# Refining a nanobody against a bacterial Cro/CI family regulator

The starting design is a 117-residue nanobody (VHH) that sits against the helices and a connecting loop of its target, a bacterial Cro/CI family transcriptional regulator. All structures and outcomes here are computed rather than measured, so real binding may differ.

Target sequence: MAISYNLLWKKLIDLGMSKTDMMRRANISTNVLARLSKGEPVSMDSMEKICKVLNCNIGDVMEFVTDEANGGKNA

Starting nanobody: QLQLVESGGGLVQAGGSLRLSCTASGSTSSSGWFRQGPGKEREFVAYIFTEDGSTYYADSVKGRFTISRDNAKNTLYLQMNSLKSEDTAVYYCAAHAAGSYGGGFVWGKGTRVTVSS

A model of the two together, with the target as the first chain:
């Protein structure tokens, strides 16, 4: 079972928001942004900060996927 | 004001290929392609974040379309292979201006792609 943040990236795309703009607004570190881009775990505190900026809940930005489904990610 | 100009659209047979281009009048931080088919809402196709070069594709085009960018020319590309009639749409370039925050996308006028069977 793996983490996917594809929903987060789709939300940024829909909002016209860059990854850097999200990082700045959410007040998360460059290390946290790098982990998100790699599909790696981040703290729930970081997820809360992101969800506040995007005015959404965690289910709108992440999901758990099988390793087969995770293989469709291009980053 | 940032301006985007698309090119490369046209008529192509199913199974064929097209390459779309989008030239920006200024620097962009992130950009991508959207499309609107007949009677449909505009939908996401492909996107590239310039911060880390990561790319994202709609499931319907994954493996067939490739987004890329030439930063020196301020030009975004979409290579479309194995085209299907379902790919028929007006394709829009969209970009976020460099240094801009919270402003949403600047949109191009669109370029029409028609895939015949």
């Amino acid at each position: 079972m793996a983490i996917s943040y594809n929903l987060l990236w789709k939300k940024l795309i829909d909002l016209g928001m860059s990854k850097t703009d999200m990082m700045r607004r959410a007040n998360i570190s460059t290390n946290v942004l790098a982990r998100l881009s790699k599909g790696e775990p981040v703290s729930m505190d970081s997820m809360e900060k992101i969800c506040k900026v995007l005015n959404c809940n965690i289910g709108d930005v992440m999901e758990f996927v099988t390793d087969e489904a995770n293989g469709g990610k291009n980053a | 004001q940032l301006q985007l100009v698309e090119s490369g659209g046209g008529l192509v047979q199913a199974g064929g290929s097209l390459r779309l281009s989008c030239t920006a009048s200024g620097s962009t931080s992130s950009s991508g392609w959207f499309r609107q088919g007949p009677g449909k809402e505009r939908e996401f196709v492909a996107y590239i974040f310039t911060e880390d070069g990561s790319t994202y594709y709609a499931d319907s085009v994954k493996g067939r379309f490739t987004i890329s960018r030439d930063n020196a020319k301020n030009t975004l590309y979409l290579q479309m292979n194995s085209l299907k009639s379902e790919d028929t749409a007006v394709y829009y370039c969209a970009a976020h201006a460099a240094g801009s925050y919270g402003g949403g996308f600047v949109w191009g006028k669109g370029t029409r792609v028609t895939v015949s069977s």

Numbering runs sequentially along each chain and follows no antibody scheme. Binder F44, Y47, F49 and F105 gather around the target's hydrophobic I13, while binder Y56 meets target W9. Binder D52 and S54 hold target K19 through a salt bridge and a hydrogen bond, and binder E51 hydrogen-bonds to the target stretch from S18 to T20. Binder H96 reaches target G16, and binder Y101 and G102 meet target D21.

Each step modifies the best design so far, called the current lead, and is compared with it.

## 1. F49→Y

Replacing binder F49 with tyrosine is predicted to weaken binding. The phenylalanine rests against target L12, I13 and K19, where an added hydroxyl may lack room or a polar partner. The variant cannot be placed reliably on the target, so this is only an inference. The starting design remains the current lead.

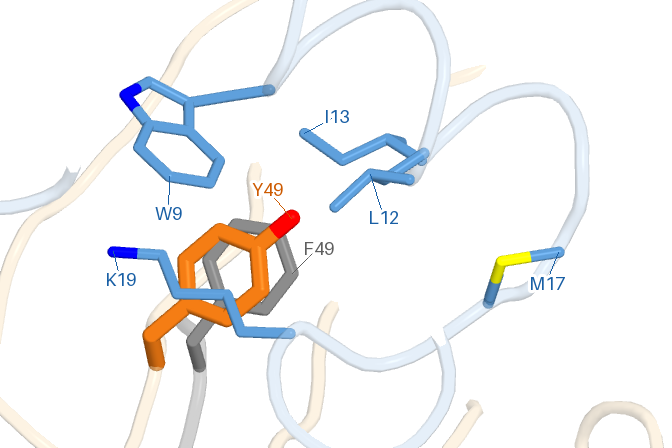
F49→Y, with the old side chain in gray, the new one in orange, and target residues including L12, I13 and K19 in blue. Here and below, any dashes link polar atoms that lie close in one sampled model; some don't hold up in repeat predictions, and the text doesn't count them.

## 2. F49→L and T55→V

Together, F49→L and T55→V give a predicted loss, and neither is kept. Leucine is hydrophobic but may cover target L12 and I13 less well than a flat ring, while binder T55 has no consistent target contact to lose. No dependable complex emerges, and the two effects cannot be separated.

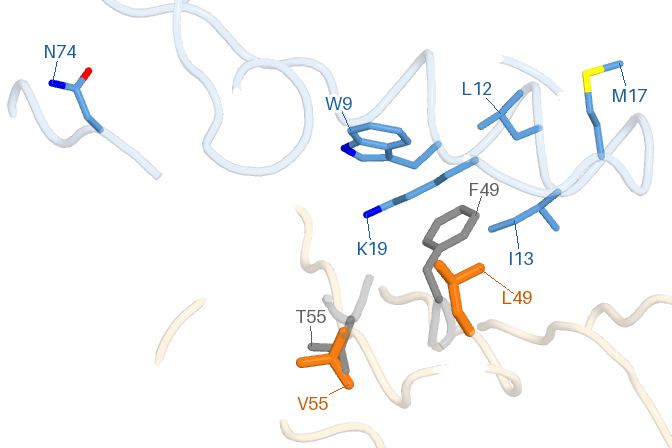
F49→L and T55→V, shown with target residues including W9, L12, I13 and K19.

## 3. D52→S and Y101→W

Predicted affinity falls with D52→S and Y101→W, so the current lead stands. Binder D52 forms a salt bridge with target K19 and a hydrogen bond to target S37, and binder Y101 leans on target D21. Serine cannot supply the charge, and tryptophan adds bulk. Either could be responsible, as the variant's placement is uncertain.

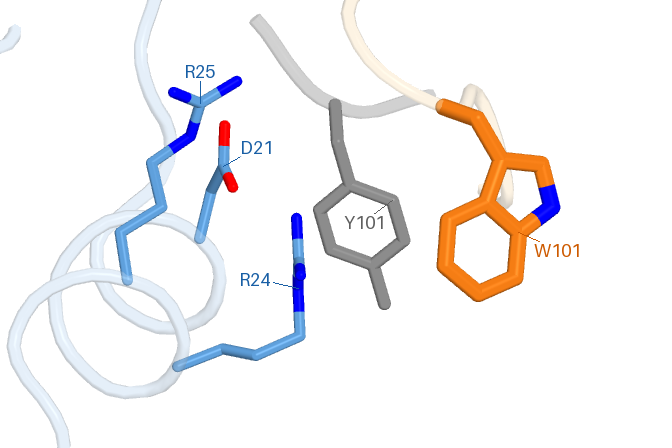
Y101→W laid onto the earlier design's pose, near target D21, R24 and R25.

## 4. E51→Y and H96→N

With E51→Y and H96→N, the modelled interaction gets stronger, and both replacements are carried forward. Position 51 trades hydrogen bonds to target S18, T20 and the nearby backbone for packing against target K19 and L33. A ring may suit these hydrocarbon surfaces while avoiding the cost of stripping water from a carboxylate.

N96 keeps the histidine's hydrogen bond to the target G16 backbone. Elsewhere, binder F49 reaches target W9, binder Y56 reaches target I13, and binder G104 forms a backbone hydrogen bond with target L15, although binder F105 leaves I13. This step alone cannot divide the credit between the replacements.

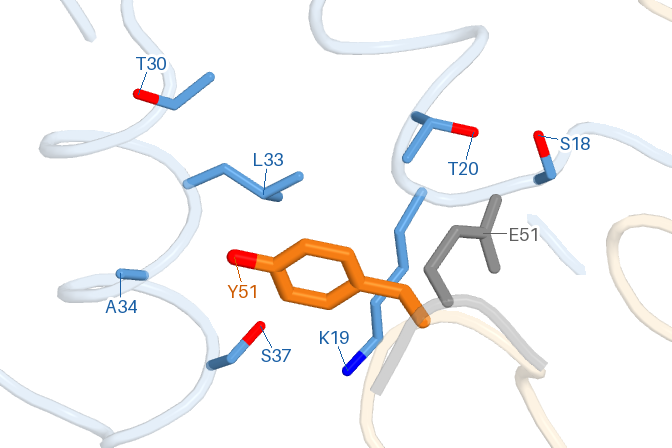
E51→Y among target residues including S18, K19, T20 and L33.

## 5. G102→N

G102→N is predicted to be neutral and is not adopted. The glycine only grazes target D21 and R25, and the asparagine finds no lasting partner, which may explain the indifference. Binder F105 regains its contact with target I13, while binder D52 loses its hydrogen bond to target S37.

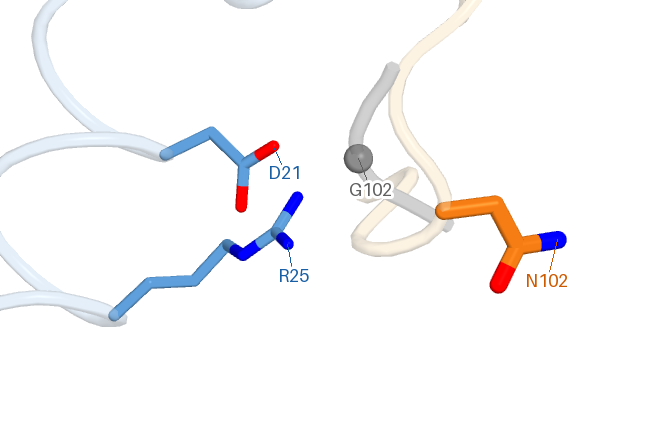
G102→N beside target D21 and R25.

## 6. D52→N and N96→R

The combination of D52→N and N96→R is predicted to be strongly deleterious and is dropped. Asparagine at 52 removes the charge that pairs with target K19. Arginine at 96 puts a long, positive side chain where a compact amide bonds to the target G16 backbone. Both are plausible causes, but there is no trustworthy structure of the variant complex to check.

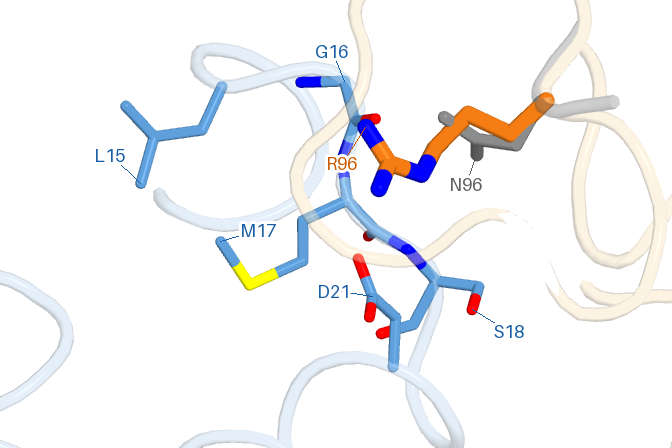
N96→R laid onto the earlier design's pose, with target L15, G16, M17, S18 and D21.

## 7. S100→D and F105→Q

Predicted affinity rises with S100→D and F105→Q, and the pair joins the current lead. S100 has no regular target contact, whereas D100 brushes target D21. Q105 lies against target G16, as the phenylalanine did. Binder F49 gains target S18 and loses target W9, and the backbone bond between binder G104 and target L15 disappears. These contacts do not explain the gain, particularly as D100 and D21 are both acidic.

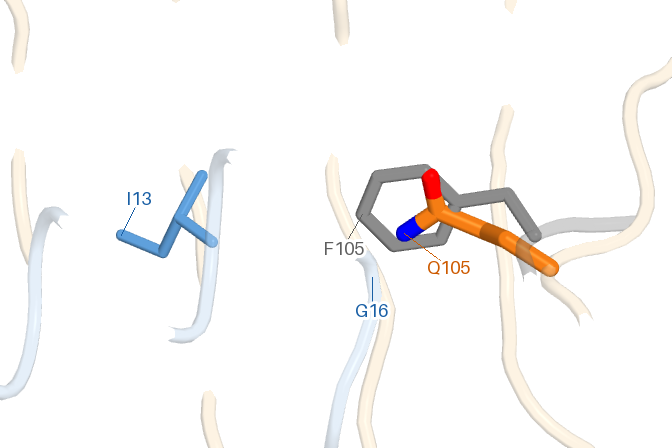
F105→Q next to target I13 and G16.

## 8. Q105→H

Q105→H is predicted to strengthen binding and is kept. Both side chains rest on target G16, but a flat histidine ring may fit better over the backbone that glycine leaves exposed. Binder G102 also gains a backbone hydrogen bond to target D21, suggesting that part of the benefit comes from how the binder loop settles.

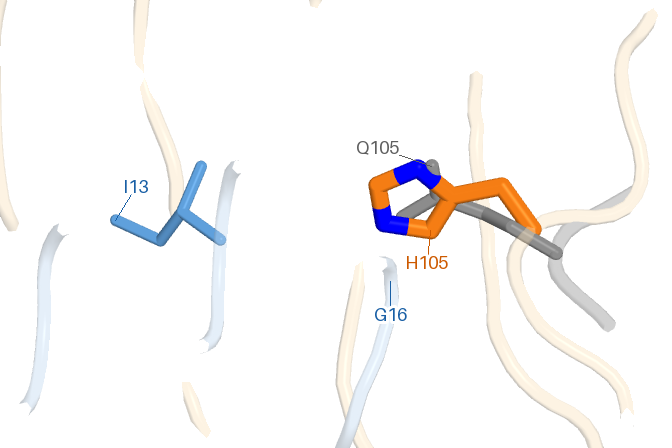
Q105→H with target I13 and G16.

## 9. Y51→E

Y51→E, a return to the starting residue, brings a large predicted loss, so tyrosine stays. In the current lead, its ring lies against target K19, T20 and L33. Glutamate recovers the hydrogen bonds to target S18, T20 and the nearby backbone, but gives up L33. With position 51 isolated, the result suggests that aromatic packing is worth more here than those polar bonds.

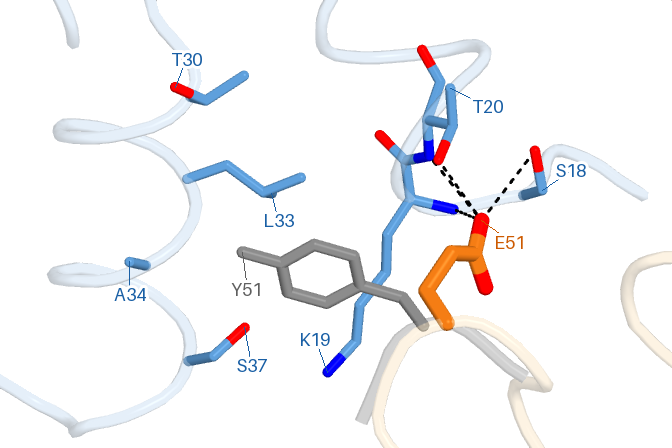
Y51→E with target residues including S18, K19, T20 and L33.

## 10. F49→N

The modelled interaction gets much weaker with F49→N, and the current lead is unchanged. The phenylalanine spans target L12, I13, S18 and K19, whereas the variant has no well-defined binding position. A small polar amide probably cannot replace a ring on this largely nonpolar patch.

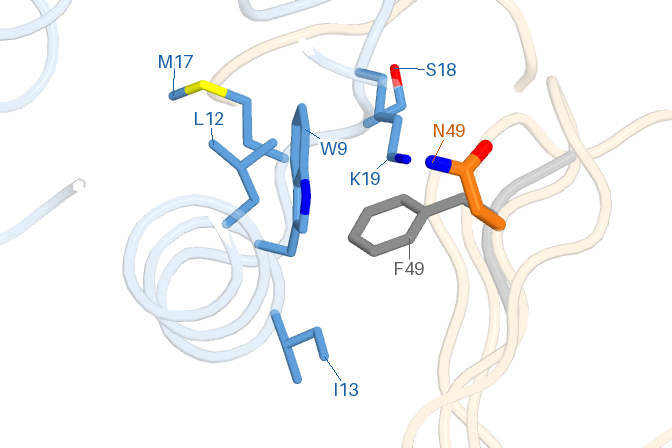
F49→N laid onto the earlier design's pose, with target residues including L12, I13, S18 and K19.

## 11. Y51→H

Y51→H is predicted to be deleterious and is set aside. Histidine still touches target T20 and L33 but no longer lies along target K19. The smaller, more polar ring seems unable to cover the whole surface that tyrosine spans.

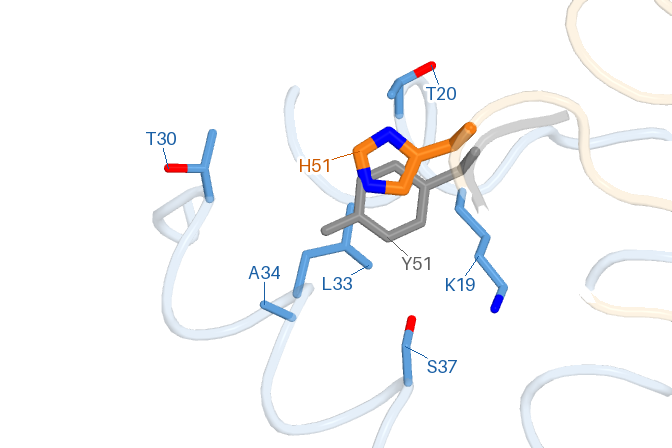
Y51→H near target residues including K19, T20 and L33.

## 12. Y101→R and H105→Y

Making Y101→R and H105→Y together lowers predicted affinity, and neither is retained. Y101 nestles against target T20, D21 and R24. Arginine loses that packing and brings its positive charge close to R24, although it makes a backbone hydrogen bond with target R25. The bond from binder G102 to target D21 also goes.

Y105 stays on target G16 and adds a hydrogen bond to the target I13 backbone, while binder G104 gains backbone bonds to target L15 and G16. Position 101 therefore looks the likelier cause, though neither replacement is tested alone.

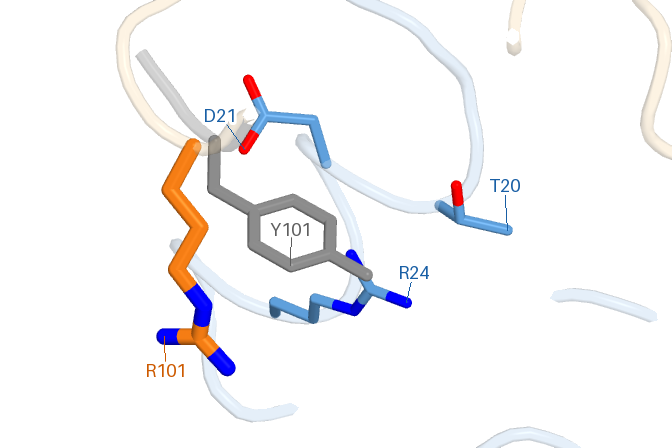
Y101→R beside target T20, D21 and R24.

## 13. Y51→E and N96→T

Y51→E with N96→T is predicted to weaken binding, leaving the current lead in place. Glutamate again exchanges contact with target L33 for hydrogen bonds around target S18 and T20. Threonine touches target G16 without the asparagine's hydrogen bond. The loss is smaller than with Y51→E alone, so there is no evidence that threonine itself does harm.

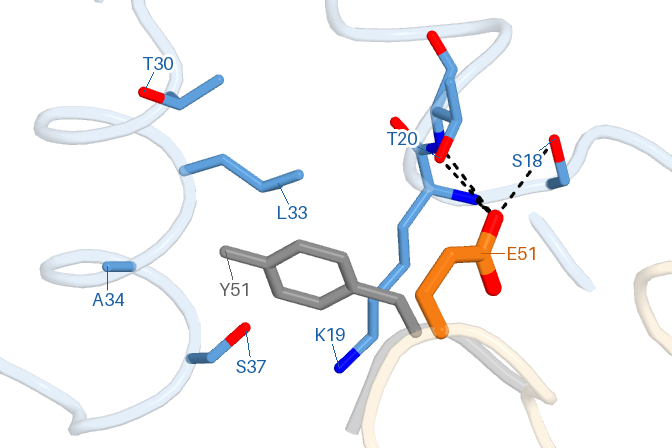
Y51→E shown against target residues including S18, K19, T20 and L33.

## 14. S54→R

Predicted affinity falls sharply with S54→R, so serine is retained. Its small hydroxyl hydrogen-bonds to target K19. Arginine would probably crowd that lysine and repel its charge, although the variant's modelled position is too uncertain to confirm this.

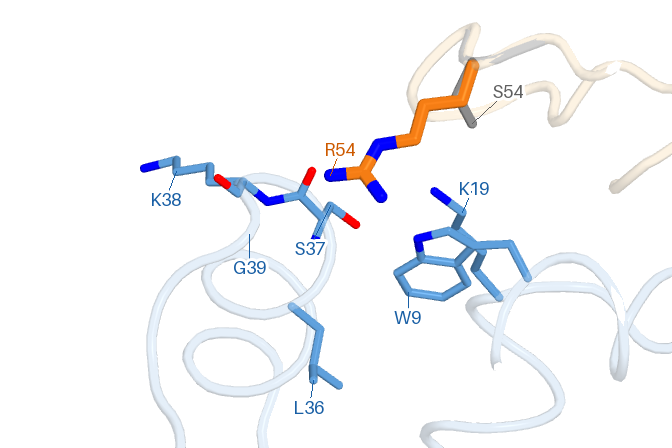
S54→R laid onto the earlier design's pose, with target residues including W9, K19, S37 and K38.

## 15. D52→N and G102→I

A large predicted loss follows D52→N and G102→I, and both are discarded. N52 loses the salt bridge to target K19 and only skims that residue and target S37. At binder position 102, the backbone hydrogen bond shifts from target D21 to R25. The missing charge is a plausible cause, consistent with steps 3 and 6, but D52 is never replaced alone.

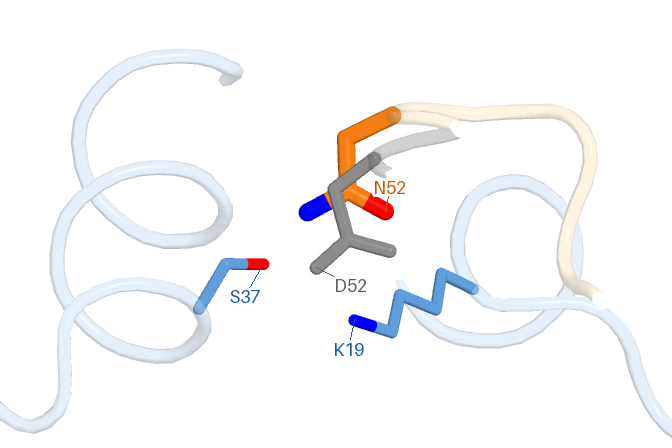
D52→N next to target K19 and S37.

## 16. S30→Y and D100→H

With S30→Y and D100→H, the modelled interaction gets far weaker, and the current lead stands. Binder S30 sits against target S18, where tyrosine may be too bulky, and binder D100 makes only glancing contact with target D21. The variant has no reliable placement, leaving the cause unresolved.

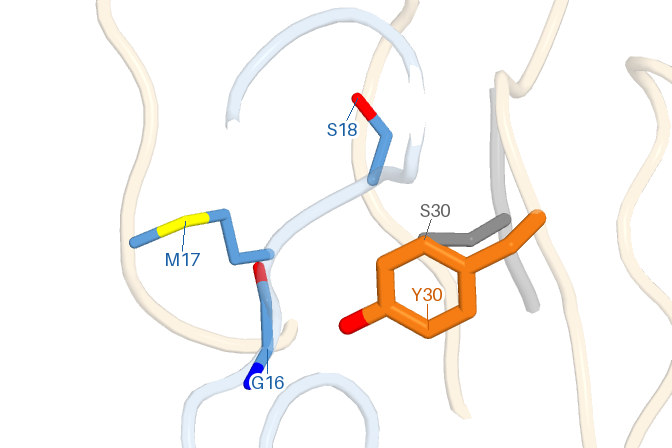
S30→Y near target G16, M17 and S18.

## The final design

The best design overall comes from step 8 and carries E51→Y, H96→N, S100→D and F105→H. Its predicted binding is far stronger than that of the starting design, and its interface is modelled with moderate confidence.

Final sequence: QLQLVESGGGLVQAGGSLRLSCTASGSTSSSGWFRQGPGKEREFVAYIFTYDGSTYYADSVKGRFTISRDNAKNTLYLQMNSLKSEDTAVYYCAANAAGDYGGGHVWGKGTRVTVSS

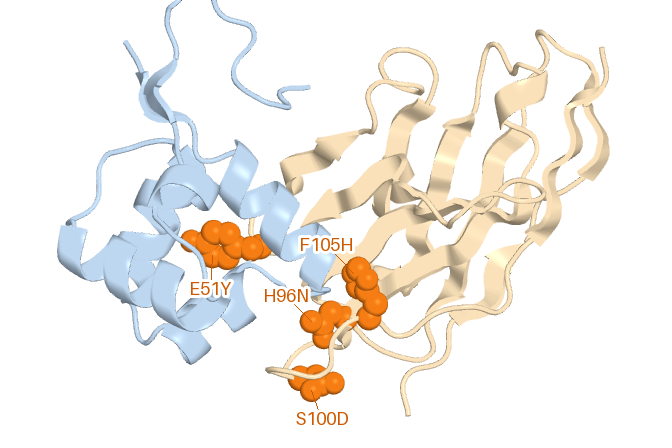
The whole final complex, with the target in pale blue, the binder in pale orange and the side chains that differ from the start as orange spheres.

## What this target wants from a binder

The predictions favor an aromatic cluster around target I13, supplied by binder F44, Y47, F49 and Y56. Phenylalanine is preferred at 49, where both tyrosine and asparagine bring predicted losses on their own. At binder position 51, tyrosine spans target K19, T20 and L33 and outperforms both histidine and glutamate.

Target K19 also appears to want an acidic partner at binder position 52 and a small hydrogen-bonding one at 54. Along target G16, the favored design uses binder N96 to bond to the backbone and H105, which does better than glutamine, to cover it. Binder Y101 and the G102 backbone engage the area around target D21, while binder S29 and S30 meet target S18.

The predictions argue against arginine near target K19 and against trading aromatic packing at binder position 51 for extra hydrogen bonds. Paired replacements suggest, less firmly, avoiding positive charge near target R24, a neutral residue at binder position 52, and bulky side chains at binder positions 30 and 96.